# Fitting a helical minibinder to ribosomal protein bL21

A binding site built from strands and loops poses a mixed chemical problem. Its nonpolar side chains can be shielded from water, but any polar groups buried along with them need new hydrogen-bond partners. A 66-residue minibinder faced such a site on bL21, a protein of the bacterial large ribosomal subunit. All structures and binding effects described here were computed, and none was measured.

Target sequence: MYAIVEIAGQQFKIEKGRYIYTHRLSGEVDAALASDQVKVLLVDNAGTITVGAPTVTGATVSATILEHLKGEKVIVFKKKRRKGYKKKNGHRQYLTKLQINDITI

Starting binder sequence: GLGEKLKREYRATFNYIIETTKSARIRRYARTARRTIMLIPAEEEATLRKAFSKIMAIILRMMAEQ

Predicted complex (target, then binder):
């Protein structure tokens, strides 16, 4: 069983017992993901496909915020810009690690 | 593989709908559906076909309501 969801503007294929890393969410560590923070777009329950119009009504995702963290620095380089650059274009992505506890119909 | 061909064809179908529809509702749904279908694994051909069929039924219903 898996679902396709939208969290923080990103789409994910999720399964029970797995982790995902989303853009930073506002909840505290150990908090449950609020129902308005996830949109379920598709559920595949052992071959039974339910597709959202636009969301799957009655489908729920149980998830827990495990940690908030800074991802690796993202450096945007263009090979053609080999001049004495003095500013760094490194920005860290702020991420939230979610434990997917269960997906219900 | 066949699943990759299906995904390319389904993407093209959604692109056509997105480019040609005058309905913002249909365009928005088709964009979401396009992204959703591209996340289904290519080796799951039966799932791809079922999802596409169900999505197209929804889009056609929206068109009929206009």
């Amino acid at each position: 069983m898996y679902a396709i969801v939208e969290i923080a503007g990103q789409q994910f294929k999720i399964e029970k017992g797995r982790y995902i890393y989303t853009h930073r969410l506002s909840g505290e560590v150990d908090a449950a993901l609020a129902s308005d923070q996830v949109k379920v777009l598709l559920v595949d329950n052992a071959g039974t496909i339910t597709v959202g119009a636009p969301t799957v009504t009655g489908a729920t995702v149980s998830a827990t915020i495990l940690e908030h963290l800074k991802g690796e620095k993202v450096i945007v380089f263009k090979k053609k810009r080999r001049k004495g650059y003095k500013k760094k274009n490194g920005h860290r992505q702020y991420l939230t690690k979610l434990q997917i506890n269960d997906i219900t119909i | 593989g066949l699943g990759e061909k299906l995904k390319r064809e389904y993407r093209a179908t959604f692109n056509y709908i997105i480019e040609t529809t005058k309905s913002a509702r249909i365009r928005r749904y088709a964009r979401t559906a396009r992204r959703t279908i591209m996340l289904i694994p290519a080796e799951e051909e039966a799932t791809l076909r079922k999802a596409f069929s169900k999505i197209m039924a929804i889009i056609l219903r929206m068109m009929a309501e206009q």

In the starting model, binder helix 2 lay against the target's strand residues I4, Q11, L41 and L42 and reached its G52–P54 loop. Helix 3 covered target I49, V51 and A53, while the loop between these helices approached target K13 and D44. Each variant was made from the current lead and compared with it, beginning with this design.

## The helical faces and their connecting loop

The predicted outcome for L39E/A51L was a large loss of binding. Binder L39 in helix 2 had rested on target I4 and Q11, while A51 in helix 3 had grazed target L42, I49 and V51. The variant could not be placed reliably on the target. A charge against a nonpolar patch, or extra bulk in a tight space, could have been responsible.

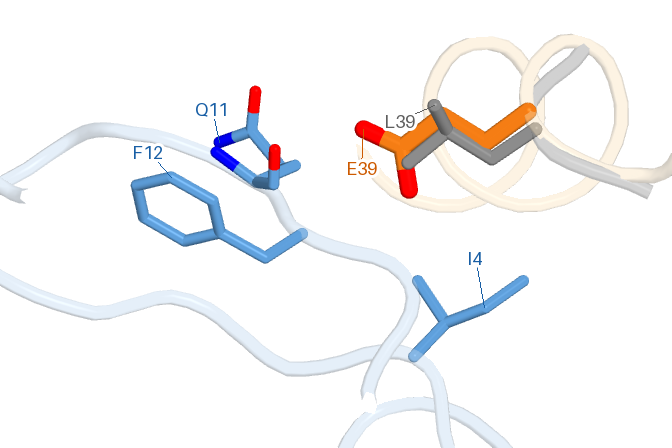
L39E laid onto the earlier design's pose, with the old side chain in gray, the new one in orange, and target I4, Q11 and F12 in blue. Each close-up shows one of several predicted models, with close polar atoms joined by dashes; the description keeps to bonds found in a majority of the models.

When K54I was modeled, the complex was destabilized. Binder K54 in helix 3 had lain across target I49 and V51, and isoleucine left the binding mode uncertain. Lysine has a long, flexible hydrocarbon stem, which may have covered these residues better than a shorter, branched side chain could.

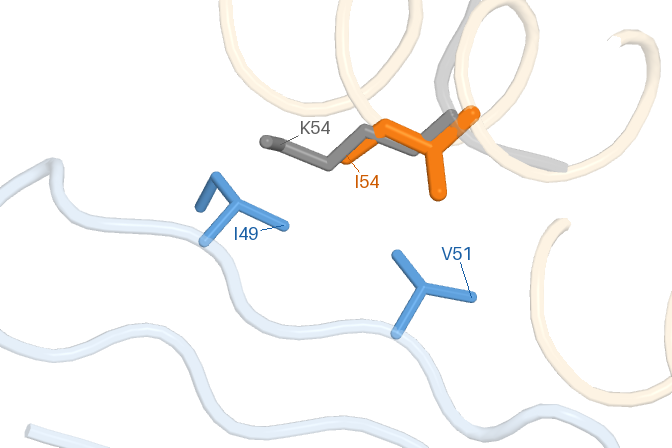
K54I beside target I49 and V51.

With E44F in place, the binder was predicted to hold the target more loosely. E44 in the binder's loop had sat near the like charge of target D44. Phenylalanine removed that charge, yet no dependable complex emerged, suggesting that the large ring brought a cost of its own.

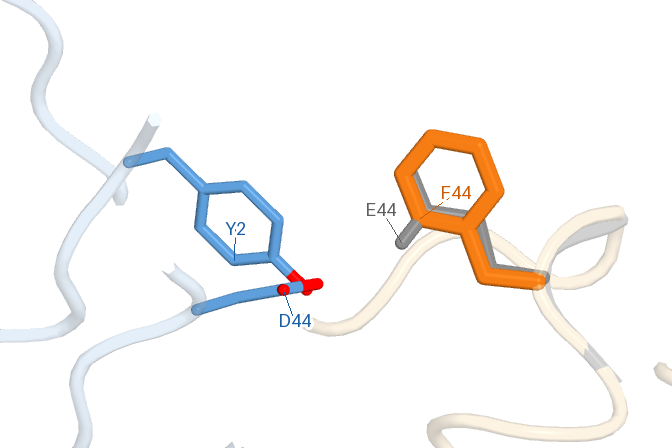
E44F beside target Y2 and D44.

For T32V/E44F, the computed verdict was an impaired binder. T32 in helix 2 had contacted target L41, and valine kept its shape while replacing its hydroxyl with a methyl group. The new contacts could not be established, and because E44F was unfavorable alone, the result said little about valine.

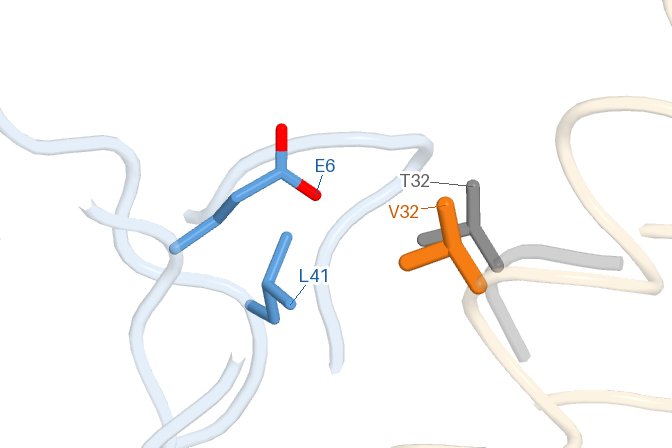
T32V with target E6 and L41.

Against the current lead, E45P/L48I gave a predicted gain in binding. Neither helix 3 position made lasting contact with the target before or after, and binder K50 lost a hydrogen bond to the backbone of target G47, so the contacts did not explain the gain. Proline often suits the start of a helix and may have steadied this one. Both mutations were carried forward.

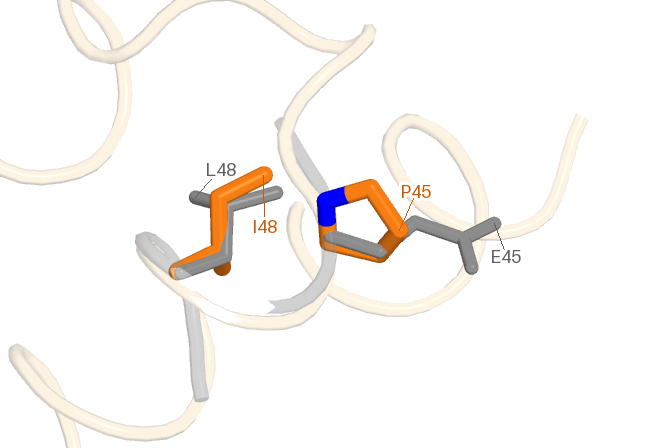
E45P/L48I, with no target residue near enough to be drawn.

## Helix 2 and the target's glutamine

Modeling L39W/E44H greatly destabilized the complex. Binder L39 had fitted against target I4 and Q11, and E44 had been near target D44, but the variant had no trustworthy placement. Tryptophan may have been too bulky for the leucine's site, although its effect could not be separated from that of histidine.

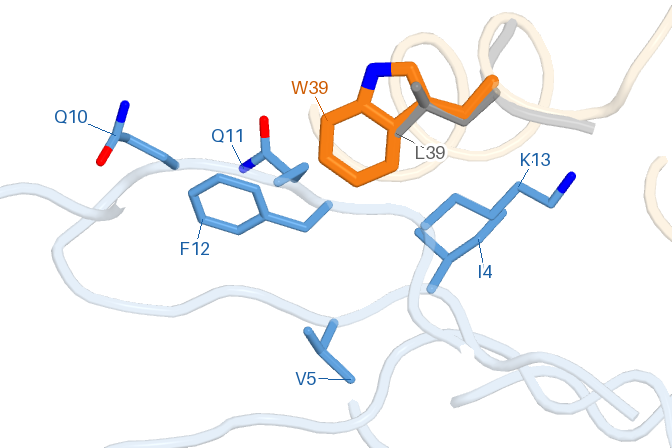
L39W laid onto the earlier design's pose, with target I4, V5, Q10, Q11, F12 and K13.

Carrying T32S/R35H, the binder was expected to bind far more loosely. In the current lead, T32 touched target L41, and R35 both leaned on and hydrogen-bonded to target Q11. The variant's binding mode was unresolved. Serine lacks threonine's methyl group and histidine lacks arginine's reach, so either mutation could have loosened helix 2.

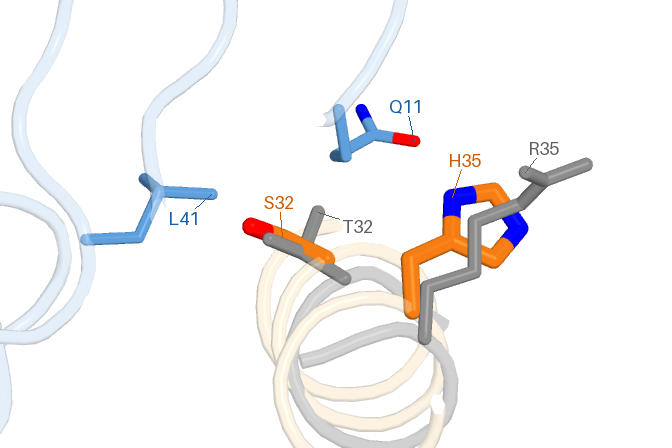
T32S/R35H with target Q11 and L41.

The predicted verdict on R35Q/R49I was a severely impaired binder. Glutamine shortened and neutralized the side chain that had bonded to target Q11, whereas binder R49 in helix 3 had made no persistent target contact. No convincing complex was found. Disruption at target Q11 was plausible, but so was an indirect effect through helix 3.

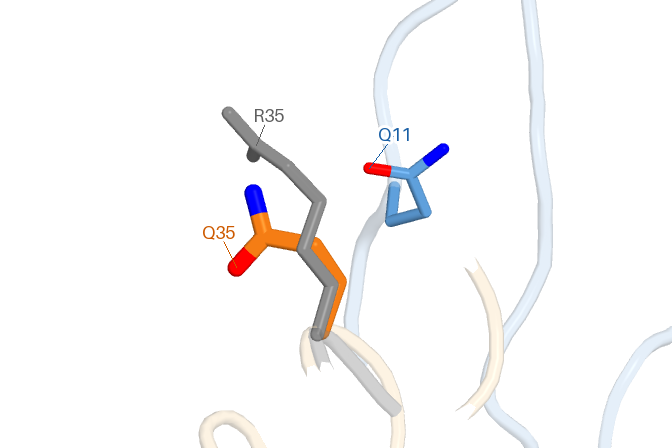
R35Q beside target Q11.

The computed outcome for R35Q/I58R was a large loss. Besides the same change opposite target Q11, this variant put a charge where binder I58 in helix 3 had met the methyl group of target A53. Its position on the target was uncertain, and either substitution could have been a poor match.

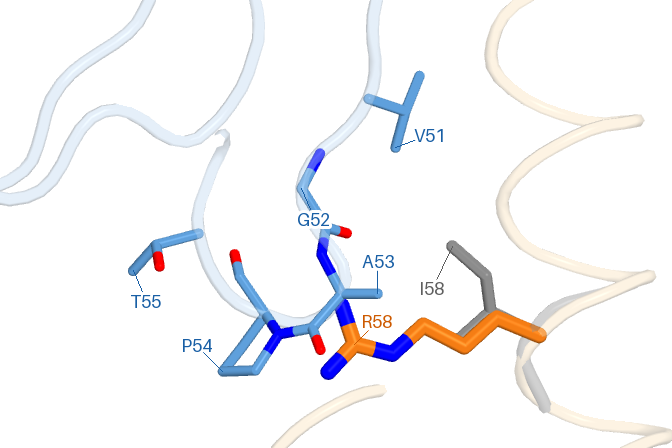
I58R laid onto the earlier design's pose, with target V51, G52, A53, P54 and T55.

## Helix 3 and the target's G52–P54 loop

When S53A/L60R was modeled, the complex was greatly stabilized. Both binder positions lay in helix 3, and neither engaged the target consistently in either form. Binder Y29 regained a contact with target A53 seen in the starting design, a small change for so large an effect. Alanine favors helices more than serine does, and arginine tolerates solvent better than leucine, so the benefit may have come through the binder's fold. This variant became the current lead.

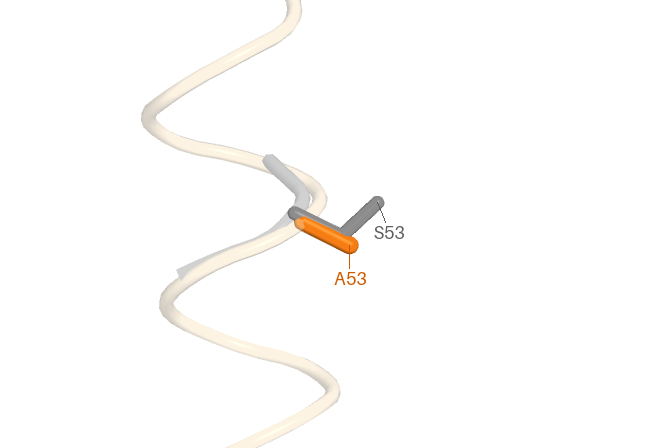
S53A in the binder, with no target residue close enough to be shown.

With R35S/I58G, the binder was predicted to bind much more loosely. Binder R35 by now touched target Q11 without a hydrogen bond, and serine kept that contact. Glycine, however, gave up the contact of I58 with target A53, and binder K54 parted from target I49. A new hydrogen bond from binder E44 to target Y2 did not compensate. These changes suggested a weakened helix 3, without excluding a cost from serine.

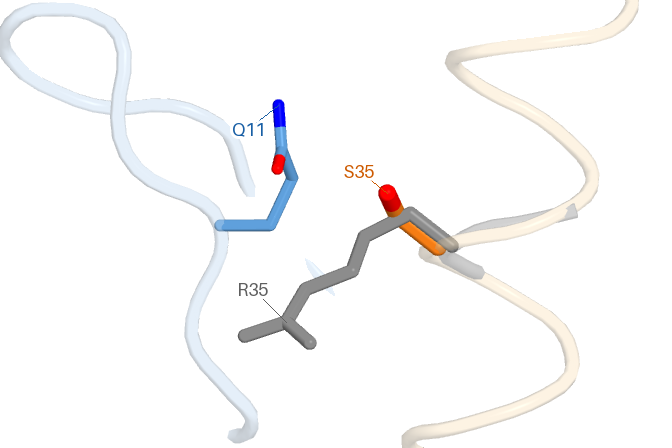
R35S beside target Q11.

For Y29E/R35M, the modeled verdict was a greatly impaired binder. Y29 in helix 2 had hydrogen-bonded to the backbone of target G52 and rested against target A53 and P54, while R35 had touched target Q11. The variant found no well-defined fit. Glutamate was probably a poor substitute for a ring lying against proline, though methionine may also have contributed.

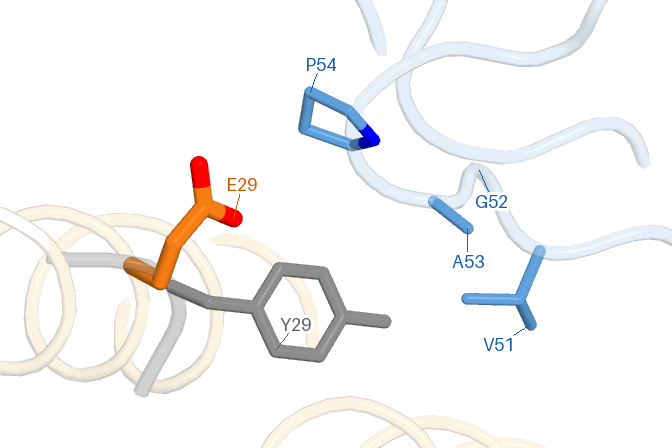
Y29E with target V51, G52, A53 and P54.

Relative to the current lead, I40F/K50N brought a large predicted loss. I40 in the binder's loop had contacted target L42, and K50 in helix 3 had lain against target I49. No reliable arrangement remained to inspect. Phenylalanine may have crowded the former site, or asparagine may have offered too little hydrocarbon at the latter.

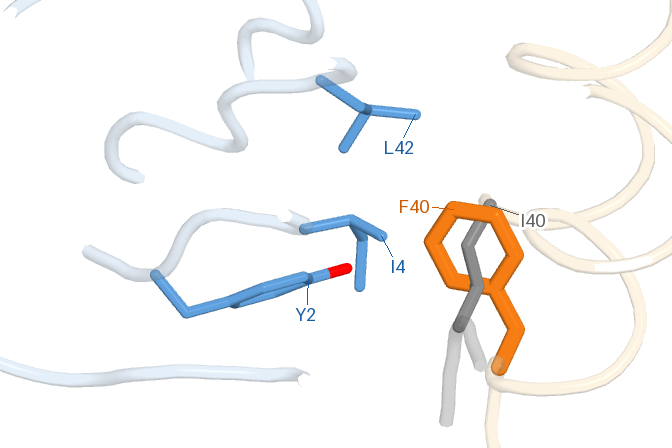
I40F with target Y2, I4 and L42.

When I58M/R61T was modeled, the complex was strongly destabilized. In helix 3, methionine still touched target A53, as I58 had, while threonine lost the glancing contact of R61 with that residue. Binder E44 gained a hydrogen bond to target Y2. These modest changes did not account for the size of the loss.

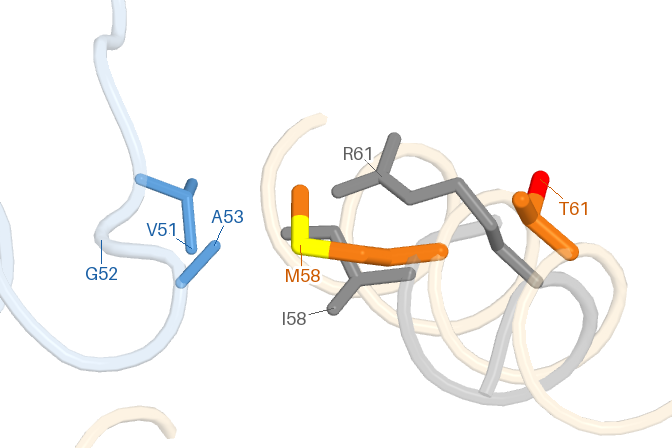
I58M/R61T with target V51, G52 and A53.

## The connecting loop and the flanking helices

With E44L in place, the binder was predicted to hold the target more tightly. Glutamate in the binder's loop had been close to the negative charge of target D44, whereas leucine only brushed target Y2 and D44. Relief of repulsion was therefore a likelier cause than added packing. Since E44F had fared poorly in the starting design, the shape of the replacement probably mattered too. E44L was carried forward.

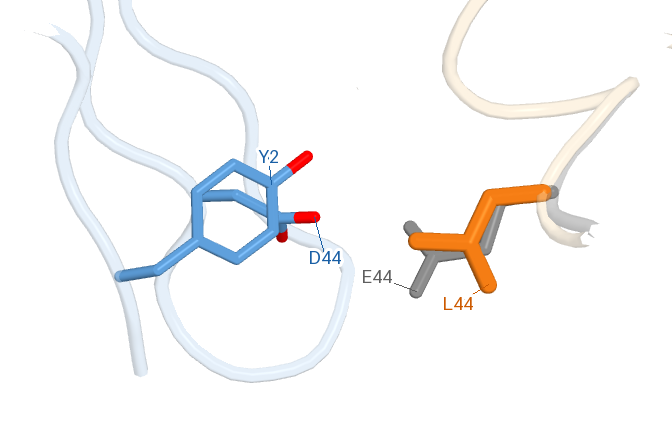
E44L beside target Y2 and D44.

The computed verdict on Y29R/A51G was a much poorer binder. It replaced the tyrosine that had engaged target G52, A53 and P54, and removed the methyl group that had skimmed target L42, I49 and V51. The binding mode became indeterminate. As with Y29E/R35M, loss of the ring was a plausible cause, but glycine could also have weakened helix 3.

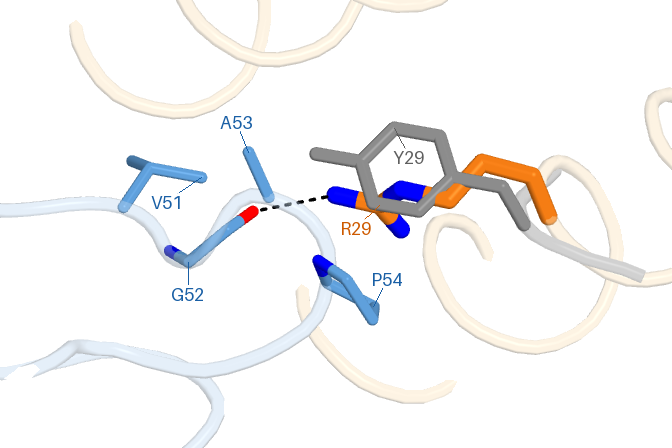
Y29R with target V51, G52, A53 and P54.

The predicted outcome for L44V/I58W was a large loss. Valine in the binder's loop lost leucine's light contacts with target Y2 and D44. Tryptophan preserved the helix 3 contact with target A53, and binder R35 recovered its hydrogen bond to target Q11. The contacts offered no clear explanation, although the large ring may have fitted less well than isoleucine.

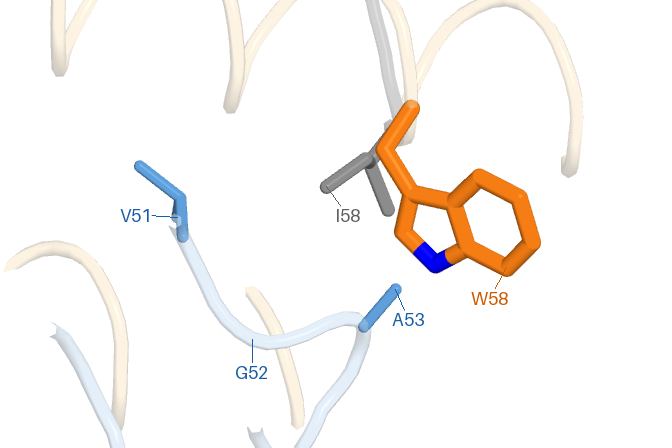
I58W with target V51, G52 and A53.

When Y16R/A33Y was modeled, the complex was stabilized. Binder position 16 in helix 1 had no sustained target contact before or after. A33 in helix 2 had also lacked one, but tyrosine reached target L41, V51 and G52 and hydrogen-bonded to the backbone of target L41, G52 and P54. Target Q11 gained hydrogen bonds with the backbone of binder T32 and T36 and with the T36 side chain, while binder Y29 lost contact with target A53. The new tyrosine offered the most direct explanation, although it was never tested alone. Both mutations were kept.

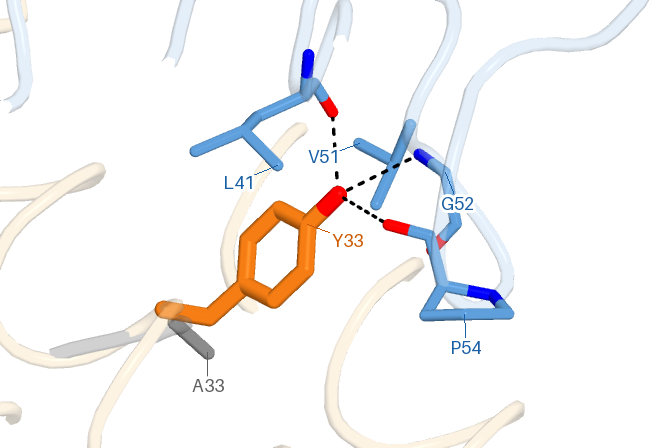
A33Y with target L41, V51, G52 and P54.

## The interface as a whole

The best design combined Y16R/A33Y/E44L/E45P/L48I/S53A/L60R. It was predicted to bind far better than the starting design, and its interface was modeled with confidence.

Final binder sequence: GLGEKLKREYRATFNRIIETTKSARIRRYARTYRRTIMLIPAELPATIRKAFAKIMAIIRRMMAEQ

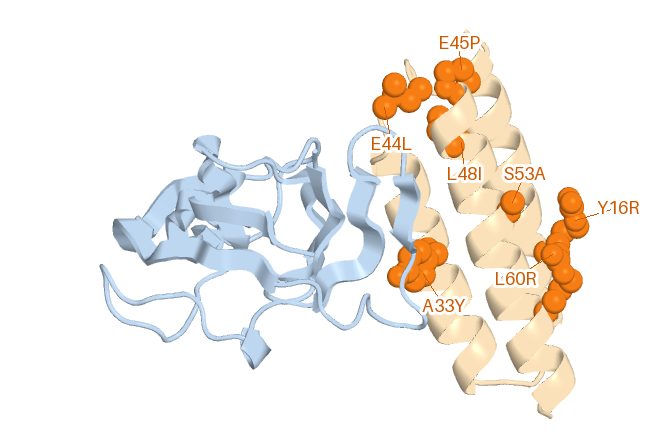
The whole final complex, with the target in pale blue, the binder in pale orange, and side chains that differ from the start as orange spheres.

The predictions favored a binder that covered the target's nonpolar side chains while satisfying nearby polar groups. On helix 2, Y29 and Y33 did both at the target's G52–P54 loop. Binder T32, R35, T36 and L39 gathered around target Q11 and together covered I4, F12, L41 and L42. The favored set here was compact threonines, a long arginine and a medium-sized nonpolar leucine.

In the binder's loop, the best model kept I40 against target L42 and P41 against target Y2 and K13, and position 44 favored leucine over glutamate or phenylalanine. On helix 3, T47, K50, K54 and I55 supplied hydrocarbon surface to target I49 and V51, with a small alanine retained at binder position 51 and isoleucine at 58 facing target A53. Helix 3 positions away from the interface also offered predicted gains.

The predictions argued directly against isoleucine at binder position 54, and against a negative charge or a phenyl ring at 44. Every variant that replaced binder Y29, T32, R35, L39, I40, K50, A51 or I58 also fared worse, but each carried a second mutation, so the case for preserving any one of these residues was less certain.